# Side-chain swaps in a minibinder against a bacterial pyrophosphokinase

The target was 2-amino-4-hydroxy-6-hydroxymethyldihydropteridine pyrophosphokinase from Acidobacteriota, or possibly one domain of it: MGLAAIALGSNLPSQFGDRADNLHEAIRRLRGYGEVEAVSSFHDTEPVGYTDQPRFLNGALLLKTALSPLELMRVLLAIEQEMGRERVIAKGPRVIDLDLLFYGNHVSNTLELTLPHPEMQNRRFVLEPLTEIAADWVHPVLGISVGEMLRRLGQ

The starting design was a 90-residue minibinder: MNYRLVFNGYFDEDDDEYQFPFLLFFRDEDDEDGLDLAIVEITRKPDGSYEEELFFFFDGDDEELEERKRELVESLLDEFRERAEEYLRQ

Predicted structure:
Amino acid sequence: MGLAAIALGSNLPSQFGDRADNLHEAIRRLRGYGEVEAVSSFHDTEPVGYTDQPRFLNGALLLKTALSPLELMRVLLAIEQEMGRERVIAKGPRVIDLDLLFYGNHVSNTLELTLPHPEMQNRRFVLEPLTEIAADWVHPVLGISVGEMLRRLGQ
Amino acid sequence: MNYRLVFNGYFDEDDDEYQFPFLLFFRDEDDEDGLDLAIVEITRKPDGSYEEELFFFFDGDDEELEERKRELVESLLDEFRERAEEYLRQ
Repeated sequence: MGLAAIALGSNLPSQFGDRADNLHEAIRRLRGYGEVEAVSSFHDTEPVGYTDQPRFLNGALLLKTALSPLELMRVLLAIEQEMGRERVIAKGPRVIDLDLLFYGNHVSNTLELTLPHPEMQNRRFVLEPLTEIAADWVHPVLGISVGEMLRRLGQ
Repeated sequence: MNYRLVFNGYFDEDDDEYQFPFLLFFRDEDDEDGLDLAIVEITRKPDGSYEEELFFFFDGDDEELEERKRELVESLLDEFRERAEEYLRQ
């Protein structure tokens, strides 16, 4: 069993409803792959990268799972594909985004899996919701907590 | 054909149903990290009936191998239903 931190994002409606309904649907599906230990509030944020797109709703959750880190990554992709069906623009609008942030203290730098997430320390829209549920989680490479990462990003 | 089977079950209060996702992570000689994934969702409906839905997430590089993987998964459906029934009897 391992404990994973996962980021969620949505900036399009879908057959499931609005952005919040998409996040709730993703969380529902994740219950099939482990125990959801915590869910953050959802934060309305401006898009990063391709800025000509709707605003995101972002959250974070903690999942206790028997899946390995790579298996969990593959499942997250499968959920994205099933909920979203098509992606028109890289980093463009999404029914759902699911990113693996942490898996315990696991560190991986392979092409298939980079863990912890390589950009999380630079993303306020990740760190704000994650801090609500995992502020004291220490990044195994950077050696600082999620809360400290957020404080540093604000300055 | 080698695969790792992961099984879980949960109750969906919104639809009043039990859900049992069975995941097959294929570990062929050429697929070291188990990137090919099949998901079999077994659903126990409120009336006691079962439904099954299959999802395949394959790379698409070898159609004959992918067909064999699909056939294997389909051959396991009765076993998966029995495991879901056993789960519910506990």

The site on the target was mostly helical. Leu67, Val75 and Ala78 offered nonpolar surface, with charged Glu71, Arg74 and Glu82 alongside, while a second stretch supplied Arg28, Arg31, Gly32 and Tyr33. The binder met this site with its β-strands and adjoining loops.

All structures and outcomes were computed rather than measured, with each swap judged from the predicted interface. Every variant was built on the best design so far, called the template.

## Phe25→Tyr

Binder Phe25, on the third strand, rested against the target's Leu67, Glu71 and Val75. The swap to tyrosine seemed to hurt predicted binding badly, and it was dropped.

The variant could not be placed reliably on the target. Tyrosine adds only a hydroxyl, which may have been crowded or left without a hydrogen-bond partner in this largely nonpolar spot.

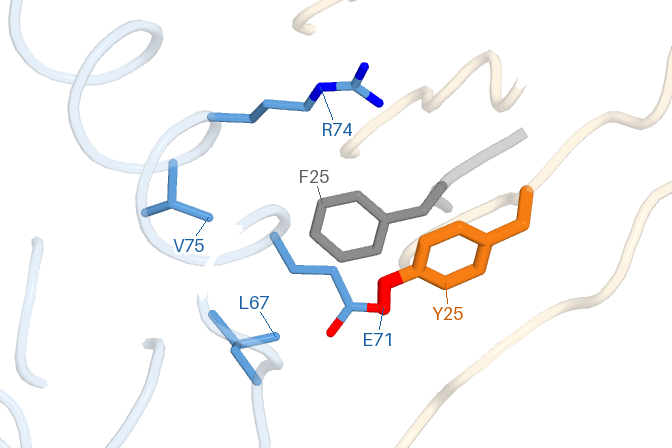
Phe25→Tyr is shown with the old side chain in gray, the new one in orange, and target Leu67, Glu71, Arg74 and Val75 in blue. Dashes in these pictures mark polar contacts in a single prediction; the text follows the consensus of the predictions, so the two can differ.

## Phe57→Trp

On the binder's fifth strand, Phe57 touched target Ala78 and Gln81, and its backbone hydrogen-bonded to target Arg74. As a variant of the template, Phe57→Trp was predicted to be a weaker binder and was set aside.

Its position on the target was uncertain. The larger indole may have been hard to fit without disturbing the backbone hydrogen bond.

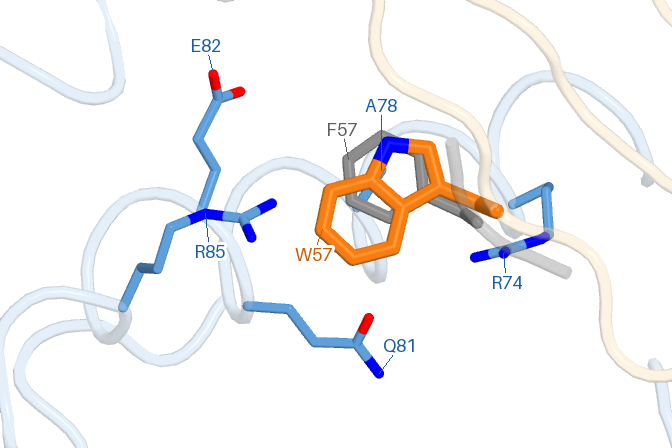
Phe57→Trp is shown with target Arg74, Ala78, Gln81, Glu82 and Arg85.

## Phe25→Leu/Phe58→Tyr

This pair changed binder Phe25, over target Leu67, Glu71 and Val75, and binder Phe58, a loop residue with no lasting target contact. Predicted binding after the swaps was much weaker, so neither was kept.

No dependable arrangement of the complex emerged. Losing the ring at position 25 was the more obvious suspect, but this variant could not separate the two effects.

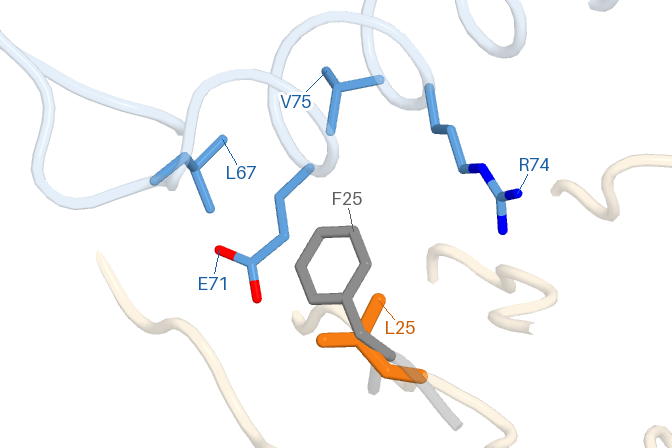
Phe25→Leu is shown among target Leu67, Glu71, Arg74 and Val75.

## Asn8→Leu

Binder Asn8, on the second strand, lay against target Gly32 and hydrogen-bonded to its backbone. The swap to leucine seemed to make little difference to predicted binding, and Asn8 stayed.

Leucine touched target Tyr33 instead, and binder Asp12 lost its salt bridge to target Arg28. New nonpolar packing may have roughly offset the lost polar contacts.

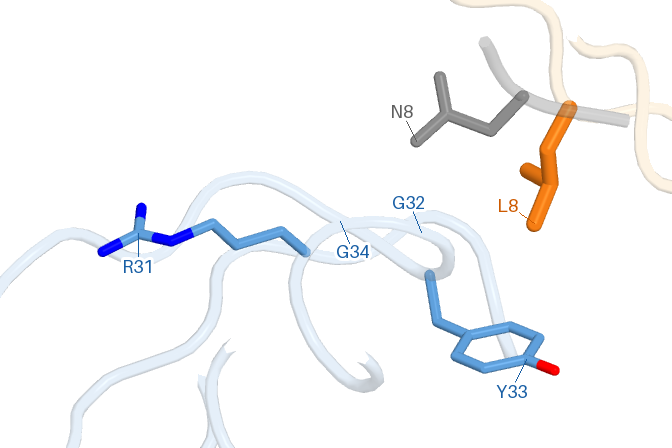
Asn8→Leu is shown beside target Arg31, Gly32, Tyr33 and Gly34.

## Phe25→Asp

Aspartate replaced the binder ring that covered target Leu67, Glu71 and Val75. Compared with the template, this variant was predicted to be a far weaker binder and was discarded.

There was no trustworthy pose to inspect. A short carboxylate would give up nonpolar packing and bring negative charge near target Glu71, and either could account for the loss.

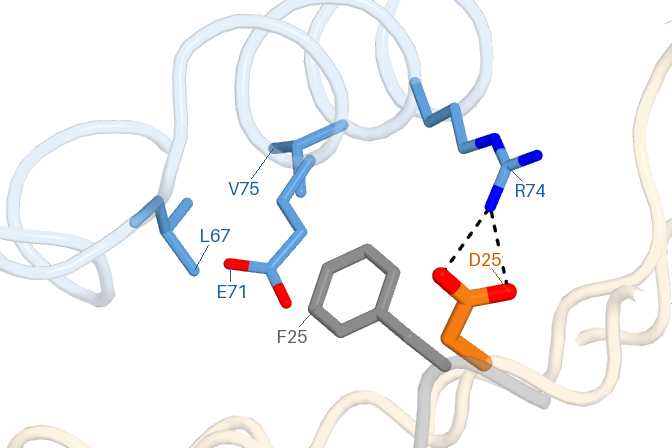
Phe25→Asp is shown with target Leu67, Glu71, Arg74 and Val75.

## Leu37→Tyr

Binder Leu37, on the fourth strand, sat against target Arg74 and Val75. Computed binding after the swap to tyrosine was much weaker, leaving the template unchanged.

The prediction did not settle on a convincing complex. A long, rigid ring with a polar tip probably fitted poorly where leucine met the target helix.

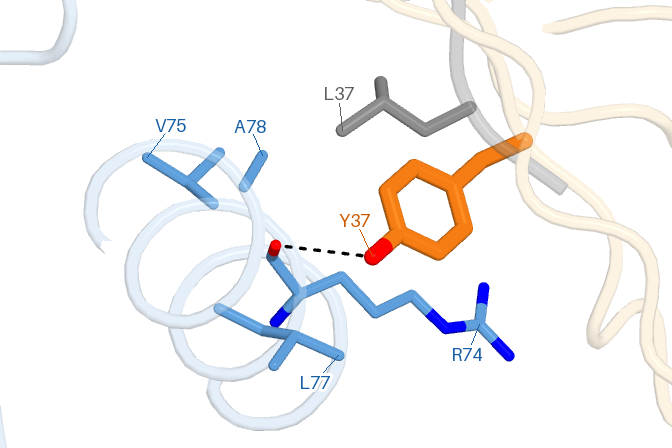
Leu37→Tyr is shown near target Arg74, Val75, Leu77 and Ala78.

## Arg27→Tyr

Arg27, in a binder loop, formed a salt bridge with target Glu71. The swap to tyrosine seemed to help predicted binding, and this variant became the template.

Tyr27 both hydrogen-bonded to target Glu71 and lay against it, while binder Asn8 lost its hydrogen bond to target Gly32. Exposed salt bridges often contribute little because water competes for both charges. A ring that added packing while keeping a polar link may have been worth more, especially as binder Arg4 already paired with that glutamate.

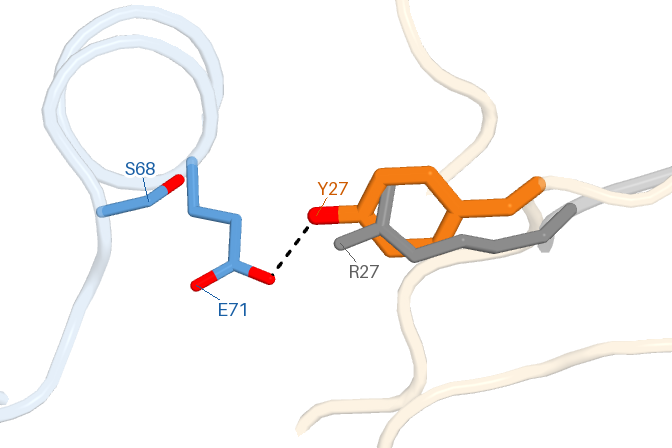
Arg27→Tyr is shown beside target Ser68 and Glu71.

## Leu37→Met

With Tyr27 in place, methionine replaced binder Leu37, the neighbor of target Arg74 and Val75. The variant was predicted to be about as effective a binder as the template, so leucine stayed.

Methionine reached the same two residues. Binder Phe11 gained contacts with target Arg28, Arg29 and Gly32, while binder Tyr10 and Phe25 lost touch with target Gly32 and Val75, respectively. A flexible, nonpolar chain could apparently adapt where tyrosine could not.

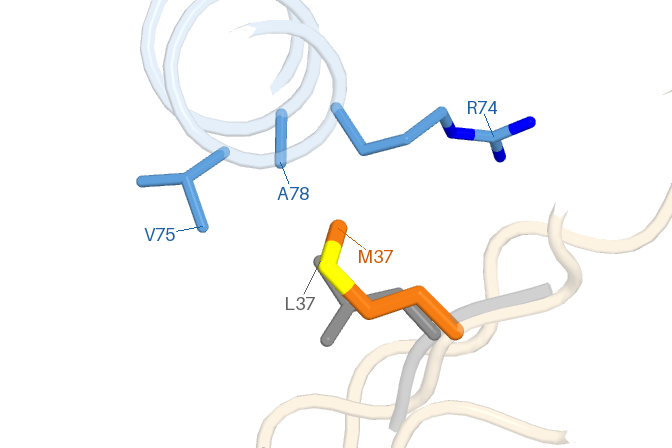
Leu37→Met is shown with target Arg74, Val75 and Ala78.

## Phe25→Leu

Binder Phe25, spanning target Leu67, Glu71 and Val75, was now changed to leucine on its own. Predicted binding after the swap was weaker, and phenylalanine was retained.

Of those three residues, leucine reached only Glu71, and binder Phe57 lost its backbone hydrogen bond to target Arg74. Binder Leu23 picked up target Val75, and binder Glu13 and Asp14 formed salt bridges with target Arg31 and Arg28, but these gains did not compensate. Together with the tyrosine and aspartate results, this suggested that position 25 needed a broad, entirely nonpolar ring.

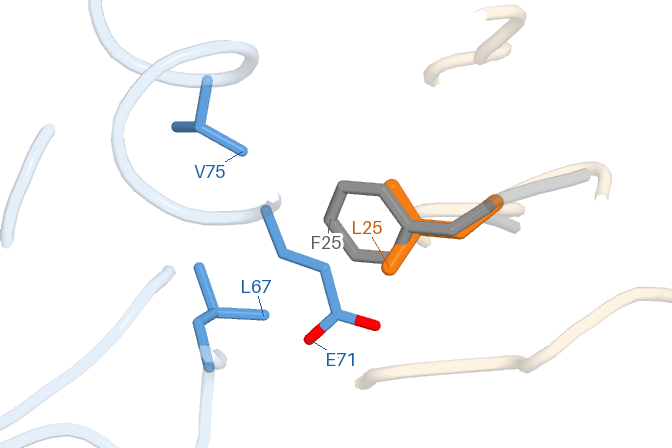
Phe25→Leu is shown near target Leu67, Glu71 and Val75.

## Leu37→Lys

Lysine took the place of binder Leu37, which contacted target Arg74 and Val75. The change seemed to hurt predicted binding severely and was not carried forward.

The variant's placement was unreliable. Lysine is flexible and unbranched like the tolerated methionine, so charge was the likely problem: its amine would lie near a target arginine and over nonpolar surface.

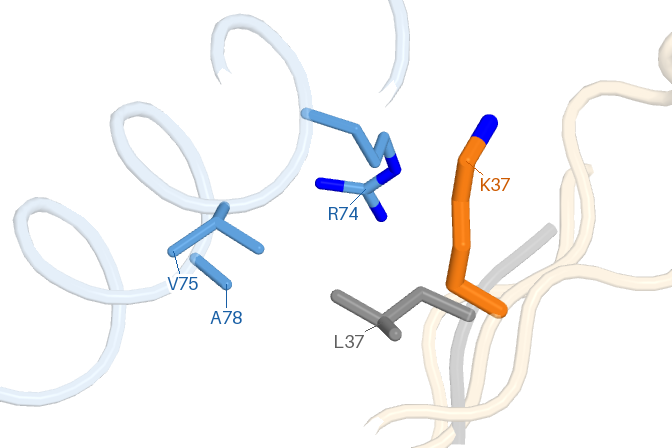
Leu37→Lys is shown overlaid on the earlier design's pose, with target Arg74, Val75 and Ala78.

## Phe55→Trp

Binder Phe55, on the fifth strand, leaned on target Glu82. As a variant of the template, Phe55→Trp was predicted to bind about equally well, and Phe55 remained.

Tryptophan touched the same glutamate and found no further partner. The position apparently had room for a larger ring but little use for it.

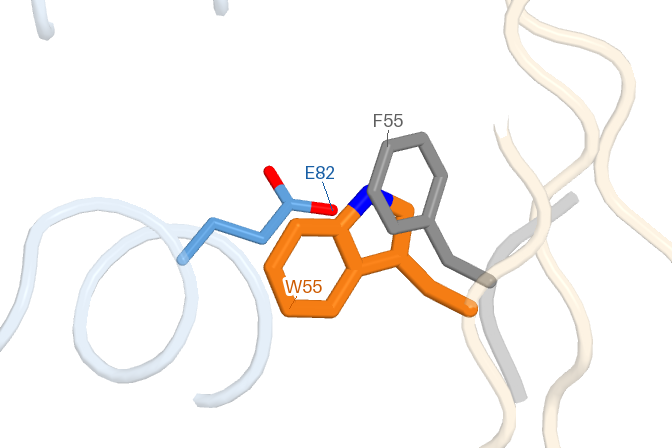
Phe55→Trp is shown beside target Glu82.

## Pro21→Asn/Phe57→Tyr

Binder Pro21, on the third strand, touched target Gly32 and Tyr33. In this template, binder Phe57 contacted target Ala78, Gln81 and Glu82, with its backbone bonded to Arg74. Predicted binding after the two swaps was stronger, and both joined Tyr27 in the template.

Asn21 lay against target Gly32 and hydrogen-bonded to its backbone. Tyr57 kept the old contacts except target Gln81 and added a hydrogen bond to target Glu82. Binder Asn8 regained its bond to target Gly32, and both it and binder Ile39 now touched target Tyr33. Each new polar group had found a partner, which plausibly helped, but neither swap could be credited alone.

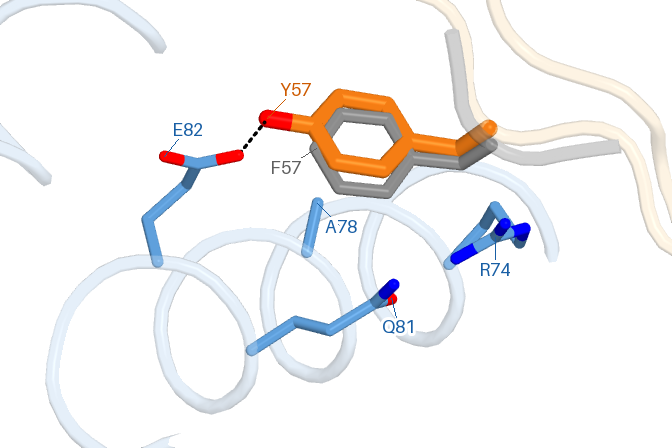
Phe57→Tyr is shown with target Arg74, Ala78, Gln81 and Glu82.

## Asp15→Trp/Leu35→Tyr

Both positions lay in binder loops. Asp15 had no consistent target contact, whereas Leu35 touched target Leu70 and Glu71 and hydrogen-bonded through its backbone to target Arg74. The double change seemed to hurt predicted binding greatly and was dropped.

Trp15 only grazed target Arg28. Tyr35 kept its links to target Leu70 and Arg74 but not Glu71, while binder Asn8 and Phe25 lost contact with target Tyr33 and Val75, respectively. The added bulk may have shifted the sheet, though either swap could have been responsible.

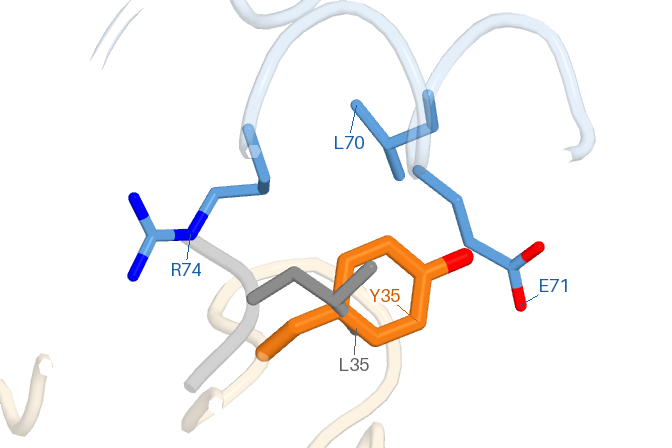
Leu35→Tyr is shown near target Leu70, Glu71 and Arg74.

## Leu23→Pro

Binder Leu23, on the third strand, touched target Tyr33 and Leu67. The proline variant was predicted to be a stronger binder and became the template.

Pro23 kept only the contact with target Tyr33, and binder Val6 gained one with target Ala66. Binder Asn8 no longer touched target Tyr33, and binder Asn21 lost its hydrogen bond to target Gly32. These contacts did not explain the gain, and proline, which lacks a backbone NH, usually suits strands poorly.

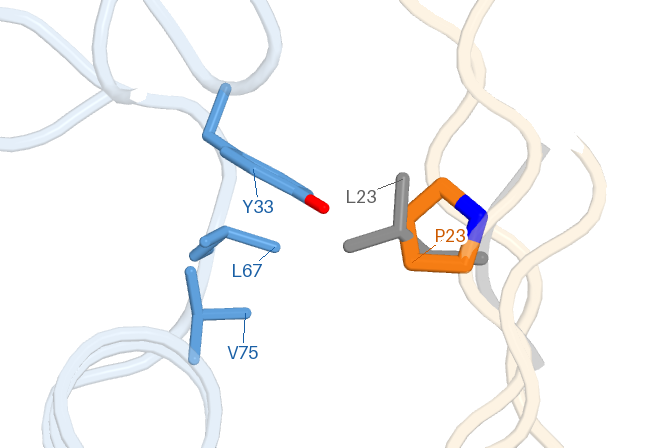
Leu23→Pro is shown among target Tyr33, Leu67 and Val75.

## Glu79→Arg

Glu79, on the binder's helix, made no persistent contact with the target. Predicted binding after the swap to arginine was about the same, so glutamate stayed.

Arginine found no steady partner either, and the charge reversal was probably too remote to matter.

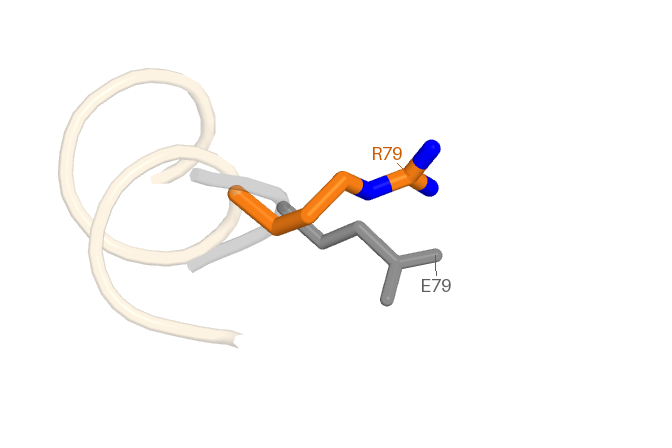
Glu79→Arg is shown with no target residue close enough to draw.

## The resulting design

The best design carried Pro21→Asn/Leu23→Pro/Arg27→Tyr/Phe57→Tyr. Its interface was modelled with confidence, and it was predicted to bind far better than the start.

Its sequence was: MNYRLVFNGYFDEDDDEYQFNFPLFFYDEDDEDGLDLAIVEITRKPDGSYEEELFFYFDGDDEELEERKRELVESLLDEFRERAEEYLRQ

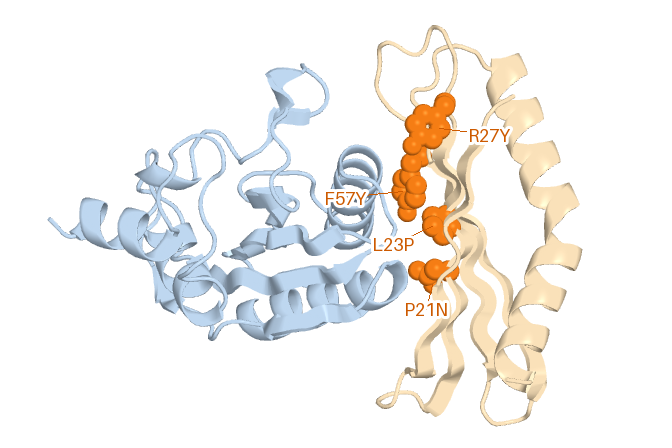
The whole complex is shown with the target in pale blue, the binder in pale orange, and side chains that differ from the start as orange spheres.

## What this target wants from a binder

The predictions favored a nonpolar center, with binder Phe25 over target Leu67 and Val75, and leucine or methionine at binder position 37 against target Arg74 and Val75. They disfavored tyrosine, aspartate or leucine at 25, and tyrosine or lysine at 37.

Around that center, they favored rings that could both pack and hydrogen-bond: binder Tyr27 at target Glu71, and binder Tyr57, tested only together with Asn21, at target Glu82. Proline was preferred to leucine at binder position 23, for unclear reasons. The modelled interface also retained backbone hydrogen bonds from binder positions 35 and 57 to target Arg74, and salt bridges from binder Arg4 and Asp12 to target Glu71 and Arg28.

Size alone brought no predicted benefit. Tryptophan was tolerated at binder position 55 but disfavored at 57, and the bulky Trp15/Tyr35 pair was a combination to avoid.